Scientist: What surface does this nanobody cover on its target, a winged helix-turn-helix domain-containing protein from Zetaproteobacteria?

Target: MSASTSQQRNEIIRMIRSKGRMSTLDARNNGIMHPAMRVKELRNQGHKIVTNWINQTDHAGIGHRIAVYTIDGGSHA

Starting nanobody: QVKLQQSGGGLVQPGGSLRLSCAASESIRIDDGMGWYRQAPGNQRELVATIISSGRTIYADSVKGRFTISRDNAKNTVYLQMNNLEPGDTAVYYCNLAREGPDGGEIDYWGQGTQVTVSS

Structure prediction before any mutation:
Amino acid sequence: MSASTSQQRNEIIRMIRSKGRMSTLDARNNGIMHPAMRVKELRNQGHKIVTNWINQTDHAGIGHRIAVYTIDGGSHA
Amino acid sequence: QVKLQQSGGGLVQPGGSLRLSCAASESIRIDDGMGWYRQAPGNQRELVATIISSGRTIYADSVKGRFTISRDNAKNTVYLQMNNLEPGDTAVYYCNLAREGPDGGEIDYWGQGTQVTVSS
């Protein structure tokens, strides 16, 4: 089921709060095809989303990095 | 740059079947988003199906049960099997690959488009 951008932004927040983080792979596994754009929108709305990077190995064994998003709650600094 | 080469369209009678193929010029990453969109004359481009690295699929309601998306990572290819075709499926079908760029933004790659025509 395709979701609106607003629904996608809400789902990102839900995933980060419930699981502690969301990677690009996590987002796409949940049907959010453009997570970086949604995160930019969330930052513009005032959410303190932090981008980190992890190595991801593809099916051919070739590594590349993907973004991992967390929310900085201030109390965890 | 990823290049997407489409094949497999054509003219078919109602109730017929077609299989679309989309071959990528590079390895498809586990985190790449791939799918098919279509555009009929006078309409906006609409999502038909997507497939993600886990094999999870998402379909437009109008094609559920009739279309099947699949991927072959060894061949860097995505397929759309279209069964029980209806005149309403007539459109140009576009393959899409959404990839995270080096700066963290999304890059969309599009195939050249494949005409599918369903008419009696």
């Amino acid at each position: 089921m395709s979701a609106s951008t607003s629904q996608q932004r809400n789902e990102i927040i839900r995933m980060i709060r419930s699981k502690g983080r969301m990677s690009t792979l996590d987002a796409r596994n949940n049907g959010i095809m453009h997570p970086a754009m949604r995160v930019k929108e969330l930052r513009n709305q005032g959410h303190k989303i932090v981008t980190n990077w992890i190595n991801q190995t593809d099916h051919a064994g070739i590594g590349h990095r993907i973004a991992v998003y967390t929310i900085d709650g201030g109390s965890h600094a | 740059q990823v290049k997407l080469q489409q094949s497999g369209g054509g003219l078919v009678q109602p109730g017929g079947s077609l299989r679309l193929s989309c071959a990528a010029s590079e390895s498809i990453r586990i985190d790449d988003g791939m799918g098919w969109y279509r555009q009929a004359p006078g309409n906006q481009r609409e999502l038909v199906a997507t497939i993600i690295s886990s094999g999870r699929t998402i379909y437009a309601d109008s094609v559920k049960g009739r279309f099947t998306i699949s991927r072959d990572n060894a061949k860097n290819t995505v397929y759309l099997q279209m069964n029980n075709l209806e005149p309403g499926d007539t459109a140009v079908y576009y393959c899409n690959l959404a990839r995270e760029g080096p700066d963290g933004g999304e890059i969309d790659y599009w195939g050249q488009g494949t005409q599918v025509t369903v008419s009696s």

Colleague: It covers helical target residues, including Thr24, Leu25, Arg28 and Ala36, the loop residue His34, and a strand stretch from His64 to Ala67. Numbering is sequential along each chain, with no antibody scheme. Every structure and outcome here comes from prediction, and no binding has been measured.

Scientist: The starting design is our reference, the best so far. What does arginine 99 to aspartate do in CDR3?

Colleague: Predicted affinity is lower. The arginine only grazes target Arg28, yet with aspartate the complex cannot be placed reliably, so contacts offer no explanation.

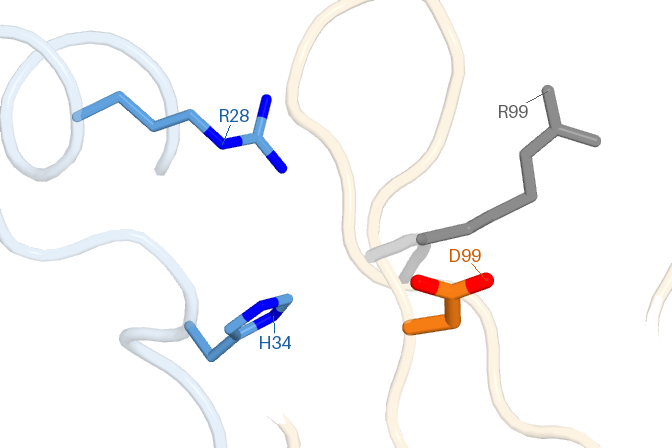
Arginine 99 to aspartate near target Arg28 and His34, with the old side chain gray, the new orange and the target blue. Each close-up shows one of several predicted models, with close polar atoms joined by dashes; the description keeps to bonds found in a majority of the models.

Scientist: And glutamate 106 to aspartate, also in CDR3?

Colleague: A predicted gain, making this the reference. Both acids hydrogen-bond to the backbone of target Ala36 and Met37, at a helix start, where negative charge is generally welcome. The shorter one gives up Pro35 but forms a salt bridge with Arg28, and may simply fit better.

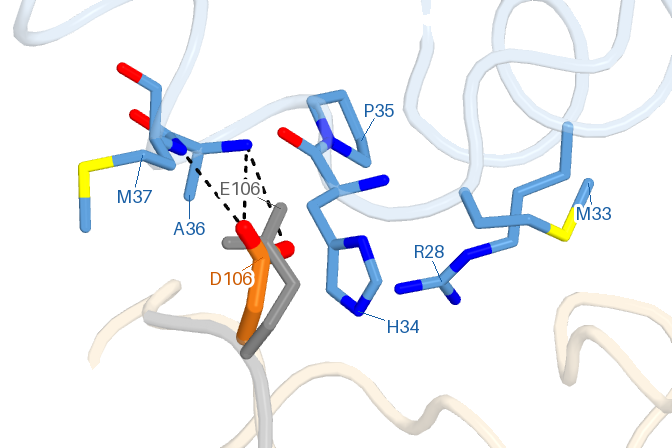
Glutamate 106 to aspartate beside target Arg28, His34, Ala36 and Met37.

Scientist: In CDR1, how does aspartate 31 to threonine fare?

Colleague: The prediction is essentially unchanged. Threonine keeps target Ile66 and the backbone hydrogen bond to Arg28, but loses Leu25 and His64. New CDR2 packing may compensate.

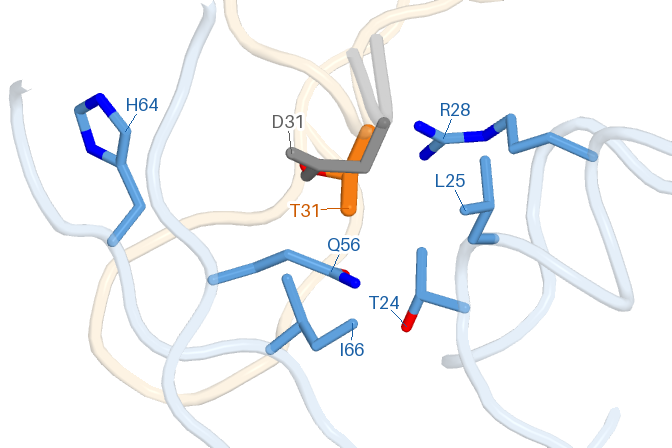
Aspartate 31 to threonine among target Leu25, Arg28, His64 and Ile66.

Scientist: What about aspartate 106 to proline?

Colleague: That is a large predicted loss, with no dependable binding mode. Proline constrains the loop and lacks the carboxylate that meets the target's helix backbone, and either could matter.

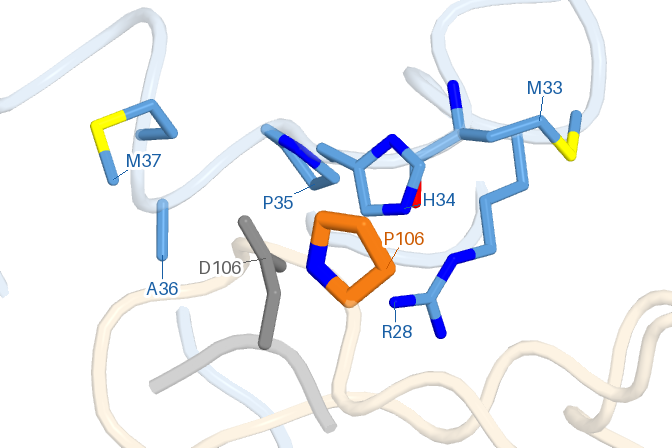
Aspartate 106 to proline, laid onto the earlier pose near target Ala36 and Met37.

Scientist: Aspartate 31 to histidine?

Colleague: The calculation disfavors it. The ring rests against target His64 and Ile66, but the Leu25 contact and the hydrogen bond to His64 go. Threonine loses those harmlessly, so ring bulk may be the difficulty.

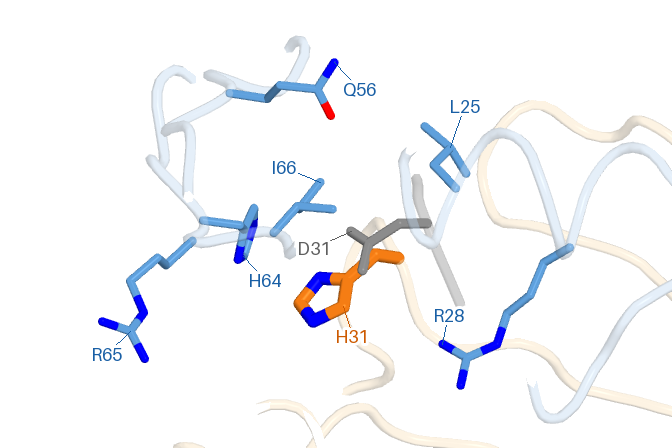
Aspartate 31 to histidine near target Leu25, His64 and Ile66.

Scientist: And aspartate 31 to glutamate?

Colleague: Predicted affinity is much higher, and this becomes the reference. Its partners stay the same: target Leu25, Arg28, His64 and Ile66. Binder Asp106 even loses its salt bridge. Extra reach may improve the geometry, but the contacts don't explain the gain.

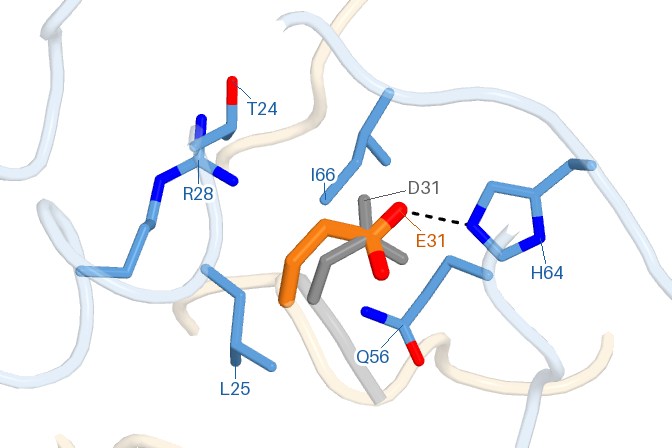
Aspartate 31 to glutamate among target Leu25, Arg28, His64 and Ile66.

Scientist: Next door, what does isoleucine 30 to serine do?

Colleague: The predicted effect is negative. Isoleucine packs against target Leu25, which the small, polar serine hardly reaches, suggesting that hydrophobic bulk helps here.

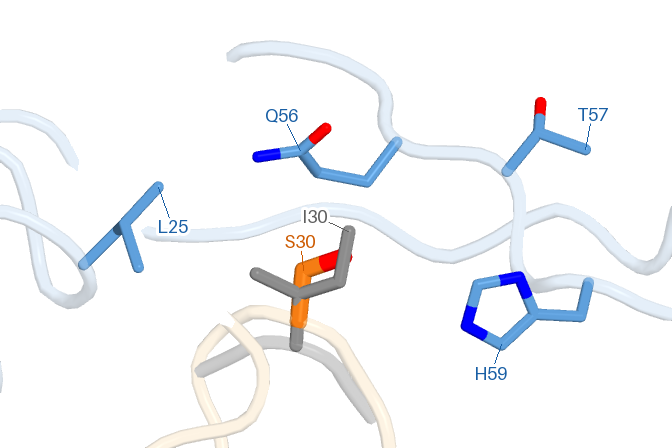
Isoleucine 30 to serine near target Leu25 and Gln56.

Scientist: Suppose a trial combines isoleucine 30 to leucine with arginine 56 to valine in CDR2.

Colleague: The calculation has no preference, so the reference stays. Leucine keeps target Leu25 and adds Gln56. Valine sits more snugly against target Asn29 than arginine does, while binder Ile52 loses that contact and binder Asn73 loses a hydrogen bond. The changes may cancel.

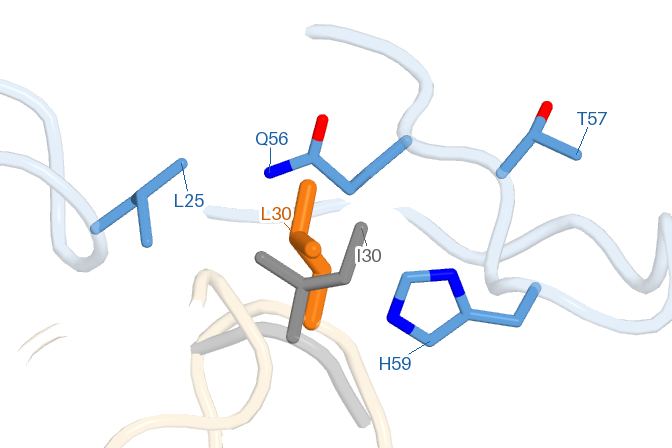
Isoleucine 30 to leucine near target Leu25 and Gln56.

Scientist: How about arginine 29 to phenylalanine in CDR1?

Colleague: A predicted loss. Both side chains lie against target His64, and binder Asp106 regains its salt bridge, so the contacts leave the cause unclear.

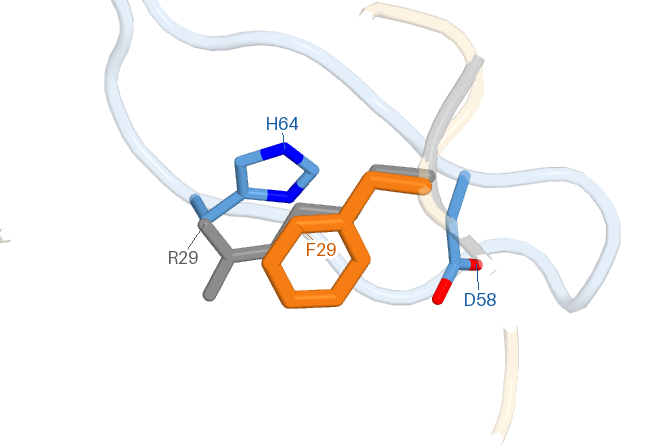
Arginine 29 to phenylalanine beside target Asp58 and His64.

Scientist: What happens with aspartate 106 to tryptophan?

Colleague: It is strongly disfavored by the calculation, and the pose becomes uncertain. A big neutral ring presumably cannot replace a compact acid against the backbone of target Ala36 and Met37.

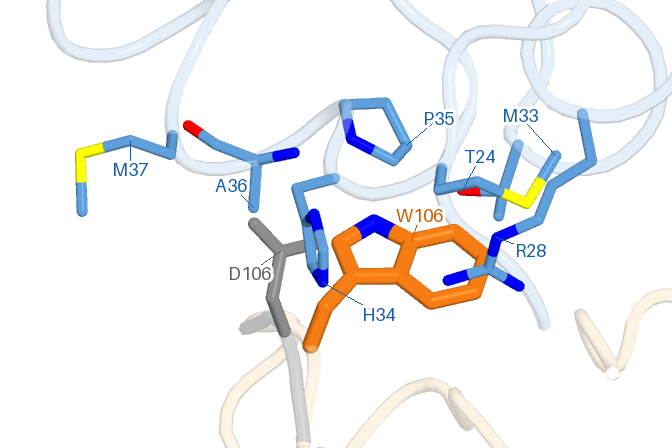
Aspartate 106 to tryptophan, laid onto the earlier pose near target His34, Ala36 and Met37.

Scientist: Elsewhere in CDR3, aspartate 103 to glutamate?

Colleague: Predicted affinity falls. Aspartate just brushes target Trp53, whereas glutamate forms a salt bridge with Arg65, and the Asp106 bridge returns too. However, binder Glu100 loses its packing with target Ile66, perhaps because the loop shifts. More salt bridges need not mean a better design.

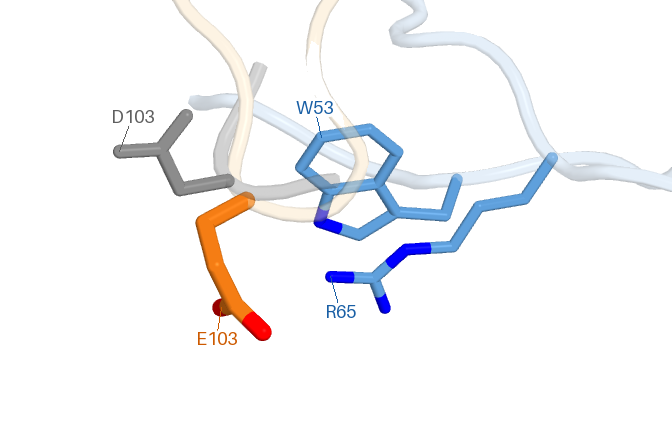
Aspartate 103 to glutamate near target Trp53 and Arg65.

Scientist: What of isoleucine 28 to asparagine in CDR1, together with arginine 99 to serine?

Colleague: The predicted effect is positive, and both enter the reference. Where isoleucine skims the target, asparagine packs against Asp58 and pairs backbone to backbone with His59. Serine turns a glancing contact with target Arg28 into a backbone hydrogen bond. Both may let the main chain approach more closely, though this trial cannot divide the credit.

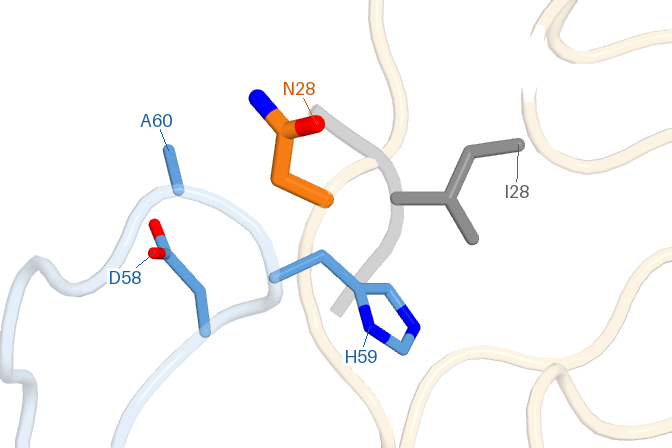
Isoleucine 28 to asparagine beside target Asp58 and His59.

Scientist: And glutamate 31 to lysine?

Colleague: A large predicted loss. Lysine touches target Thr24 and Ile66 but abandons Leu25 and His64, and binder Asn28 loses its new contacts. Positive charge probably sits poorly near target Arg28.

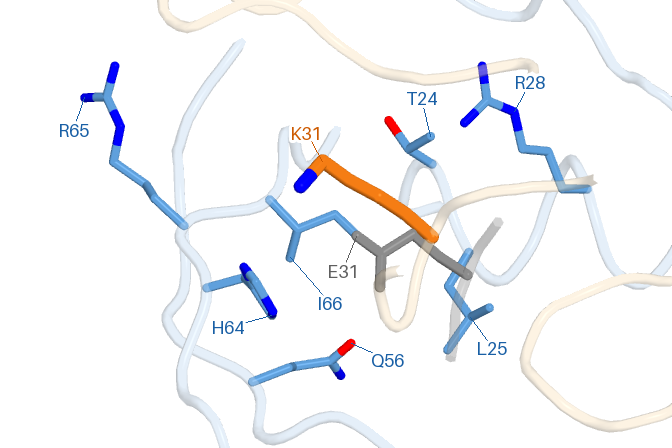
Glutamate 31 to lysine among target Thr24, Arg28, His64 and Ile66.

Scientist: How does isoleucine 52 to leucine in CDR2 fare alongside aspartate 106 to glutamate?

Colleague: Predicted affinity is far lower, and no trustworthy pose emerges. In the reference, Ile52 packs against target Arg28 and Asp106 meets the helix start. Either conservative substitution could upset the fit.

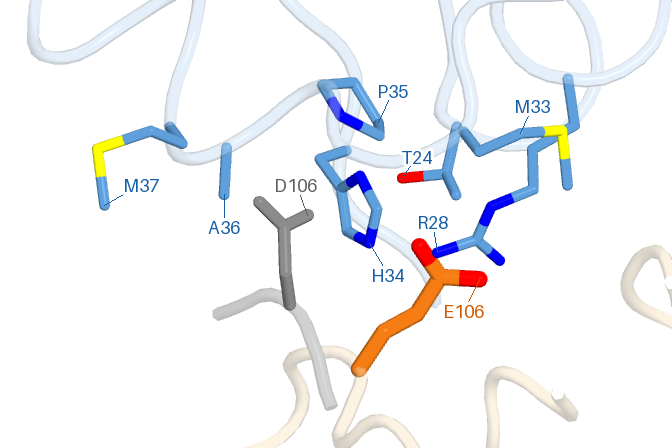
Aspartate 106 to glutamate, laid onto the earlier pose near target Arg28, Ala36 and Met37.

Scientist: Glutamate 31 to leucine?

Colleague: The predicted effect is strongly negative. Leucine packs with target Thr24, Leu25 and Ile66, but its side chain cannot hydrogen-bond to His64. Binder Asn28 and Arg29 lose contacts too, suggesting that hydrophobic packing alone cannot hold CDR1 in place.

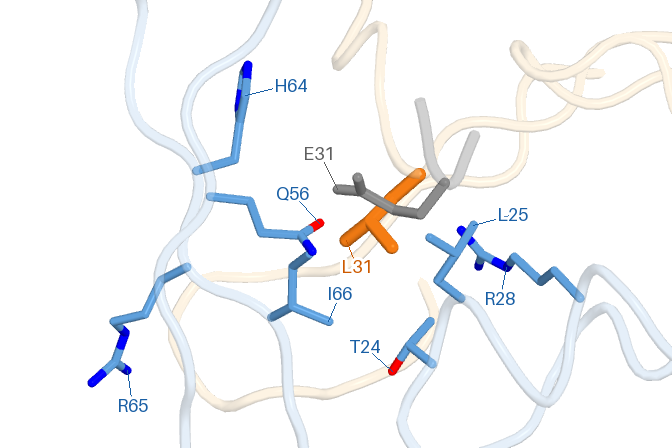
Glutamate 31 to leucine among target Thr24, Leu25, His64 and Ile66.

Scientist: What if serine 99 to arginine accompanies aspartate 106 to glutamate?

Colleague: Restoring those starting residues brings a large predicted loss. Position 99 gives up its backbone hydrogen bond to target Arg28. Glutamate keeps aspartate's contacts, but binder Asp108 stops packing against target His34. Longer side chains may crowd this region, though neither is isolated here.

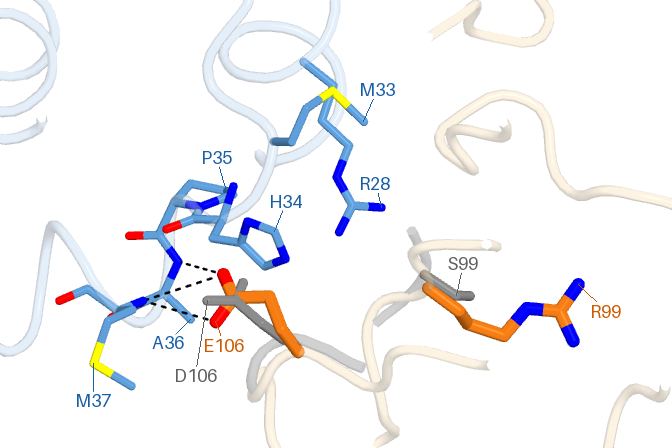
Aspartate 106 to glutamate and serine 99 to arginine near target Arg28, His34 and Ala36.

Scientist: In CDR2, serine 53 to alanine with isoleucine 58 to arginine?

Colleague: Predicted affinity holds about level. Alanine loosens serine's contact with target His59, while arginine lies against target Gly31 as isoleucine does. These positions seem tolerant, but neither substitution is kept.

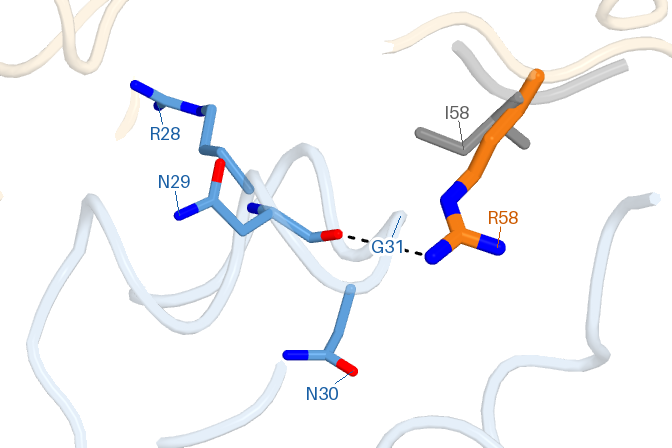
Isoleucine 58 to arginine near target Asn29 and Gly31.

Scientist: And isoleucine 30 to leucine alone?

Colleague: The predicted effect is neutral, so isoleucine stays. Packing moves from target Gln56 to His59, and either hydrophobic shape appears adequate.

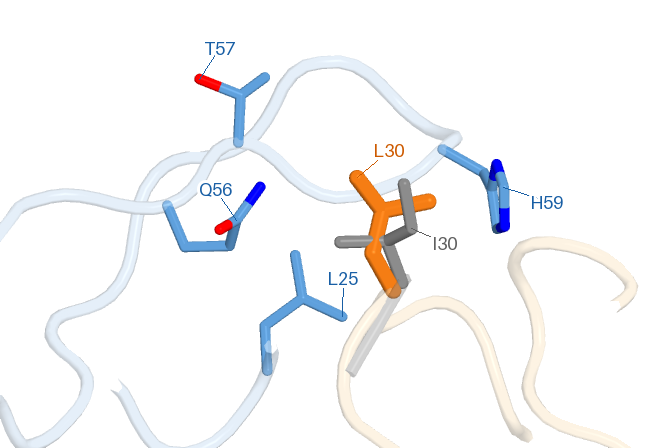
Isoleucine 30 to leucine near target Gln56 and His59.

Scientist: What does glutamate 100 to serine do in CDR3?

Colleague: There is no clear predicted gain or loss, and the reference stands. Glutamate hydrogen-bonds to target Thr24 and the Ala67 backbone and packs against Ile66. Serine instead hydrogen-bonds to Arg28, and added CDR1 packing may make up the difference.

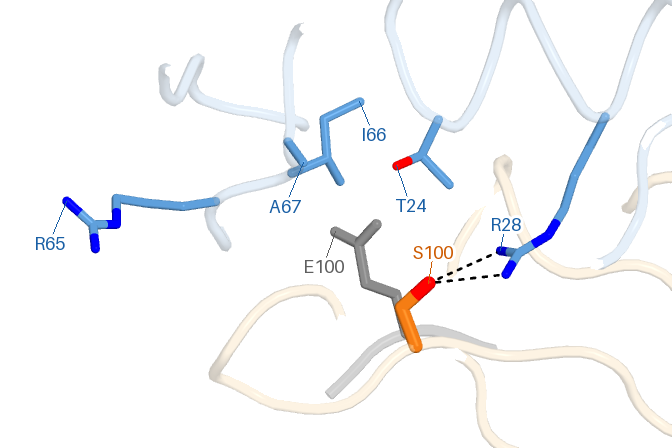
Glutamate 100 to serine among target Thr24, Arg28, Ile66 and Ala67.

Scientist: Which design is best overall?

Colleague: The one carrying isoleucine 28 to asparagine, aspartate 31 to glutamate, arginine 99 to serine and glutamate 106 to aspartate. Its predicted affinity is far higher than at the start, and its interface is modelled confidently.

Final nanobody: QVKLQQSGGGLVQPGGSLRLSCAASESNRIEDGMGWYRQAPGNQRELVATIISSGRTIYADSVKGRFTISRDNAKNTVYLQMNNLEPGDTAVYYCNLASEGPDGGDIDYWGQGTQVTVSS

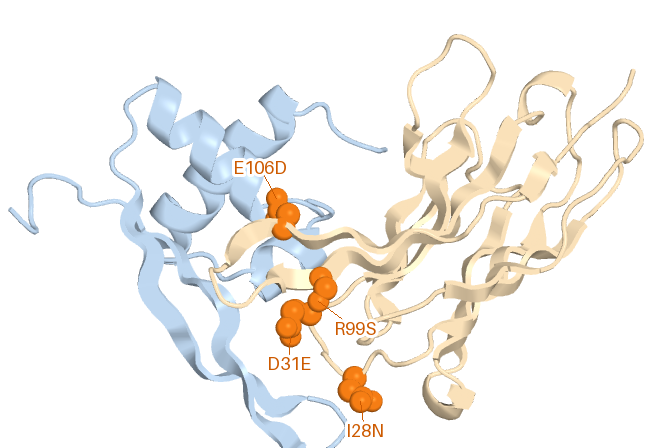
The final complex, with the target pale blue, the binder pale orange and the substituted side chains as orange spheres.

Scientist: So what does this target want from a binder?

Colleague: The predictions favor two acids of particular lengths: glutamate at binder position 31, reaching target His64 between Leu25 and Ile66, and aspartate at 106, meeting the backbone of Ala36 and Met37. They favor binder Asn28 and Ser99 as a pair, with backbone hydrogen bonds to target His59 and Arg28 respectively, along with arginine at 29 and isoleucine or leucine at 30. Binder positions 53, 56, 58 and 100 look more forgiving.

They disfavor lysine, leucine or histidine at 31, proline or tryptophan at 106, aspartate at 99, serine at 30, phenylalanine at 29 and glutamate at 103. An added salt bridge is a poor guide here, and the fit of the two acids appears to matter more.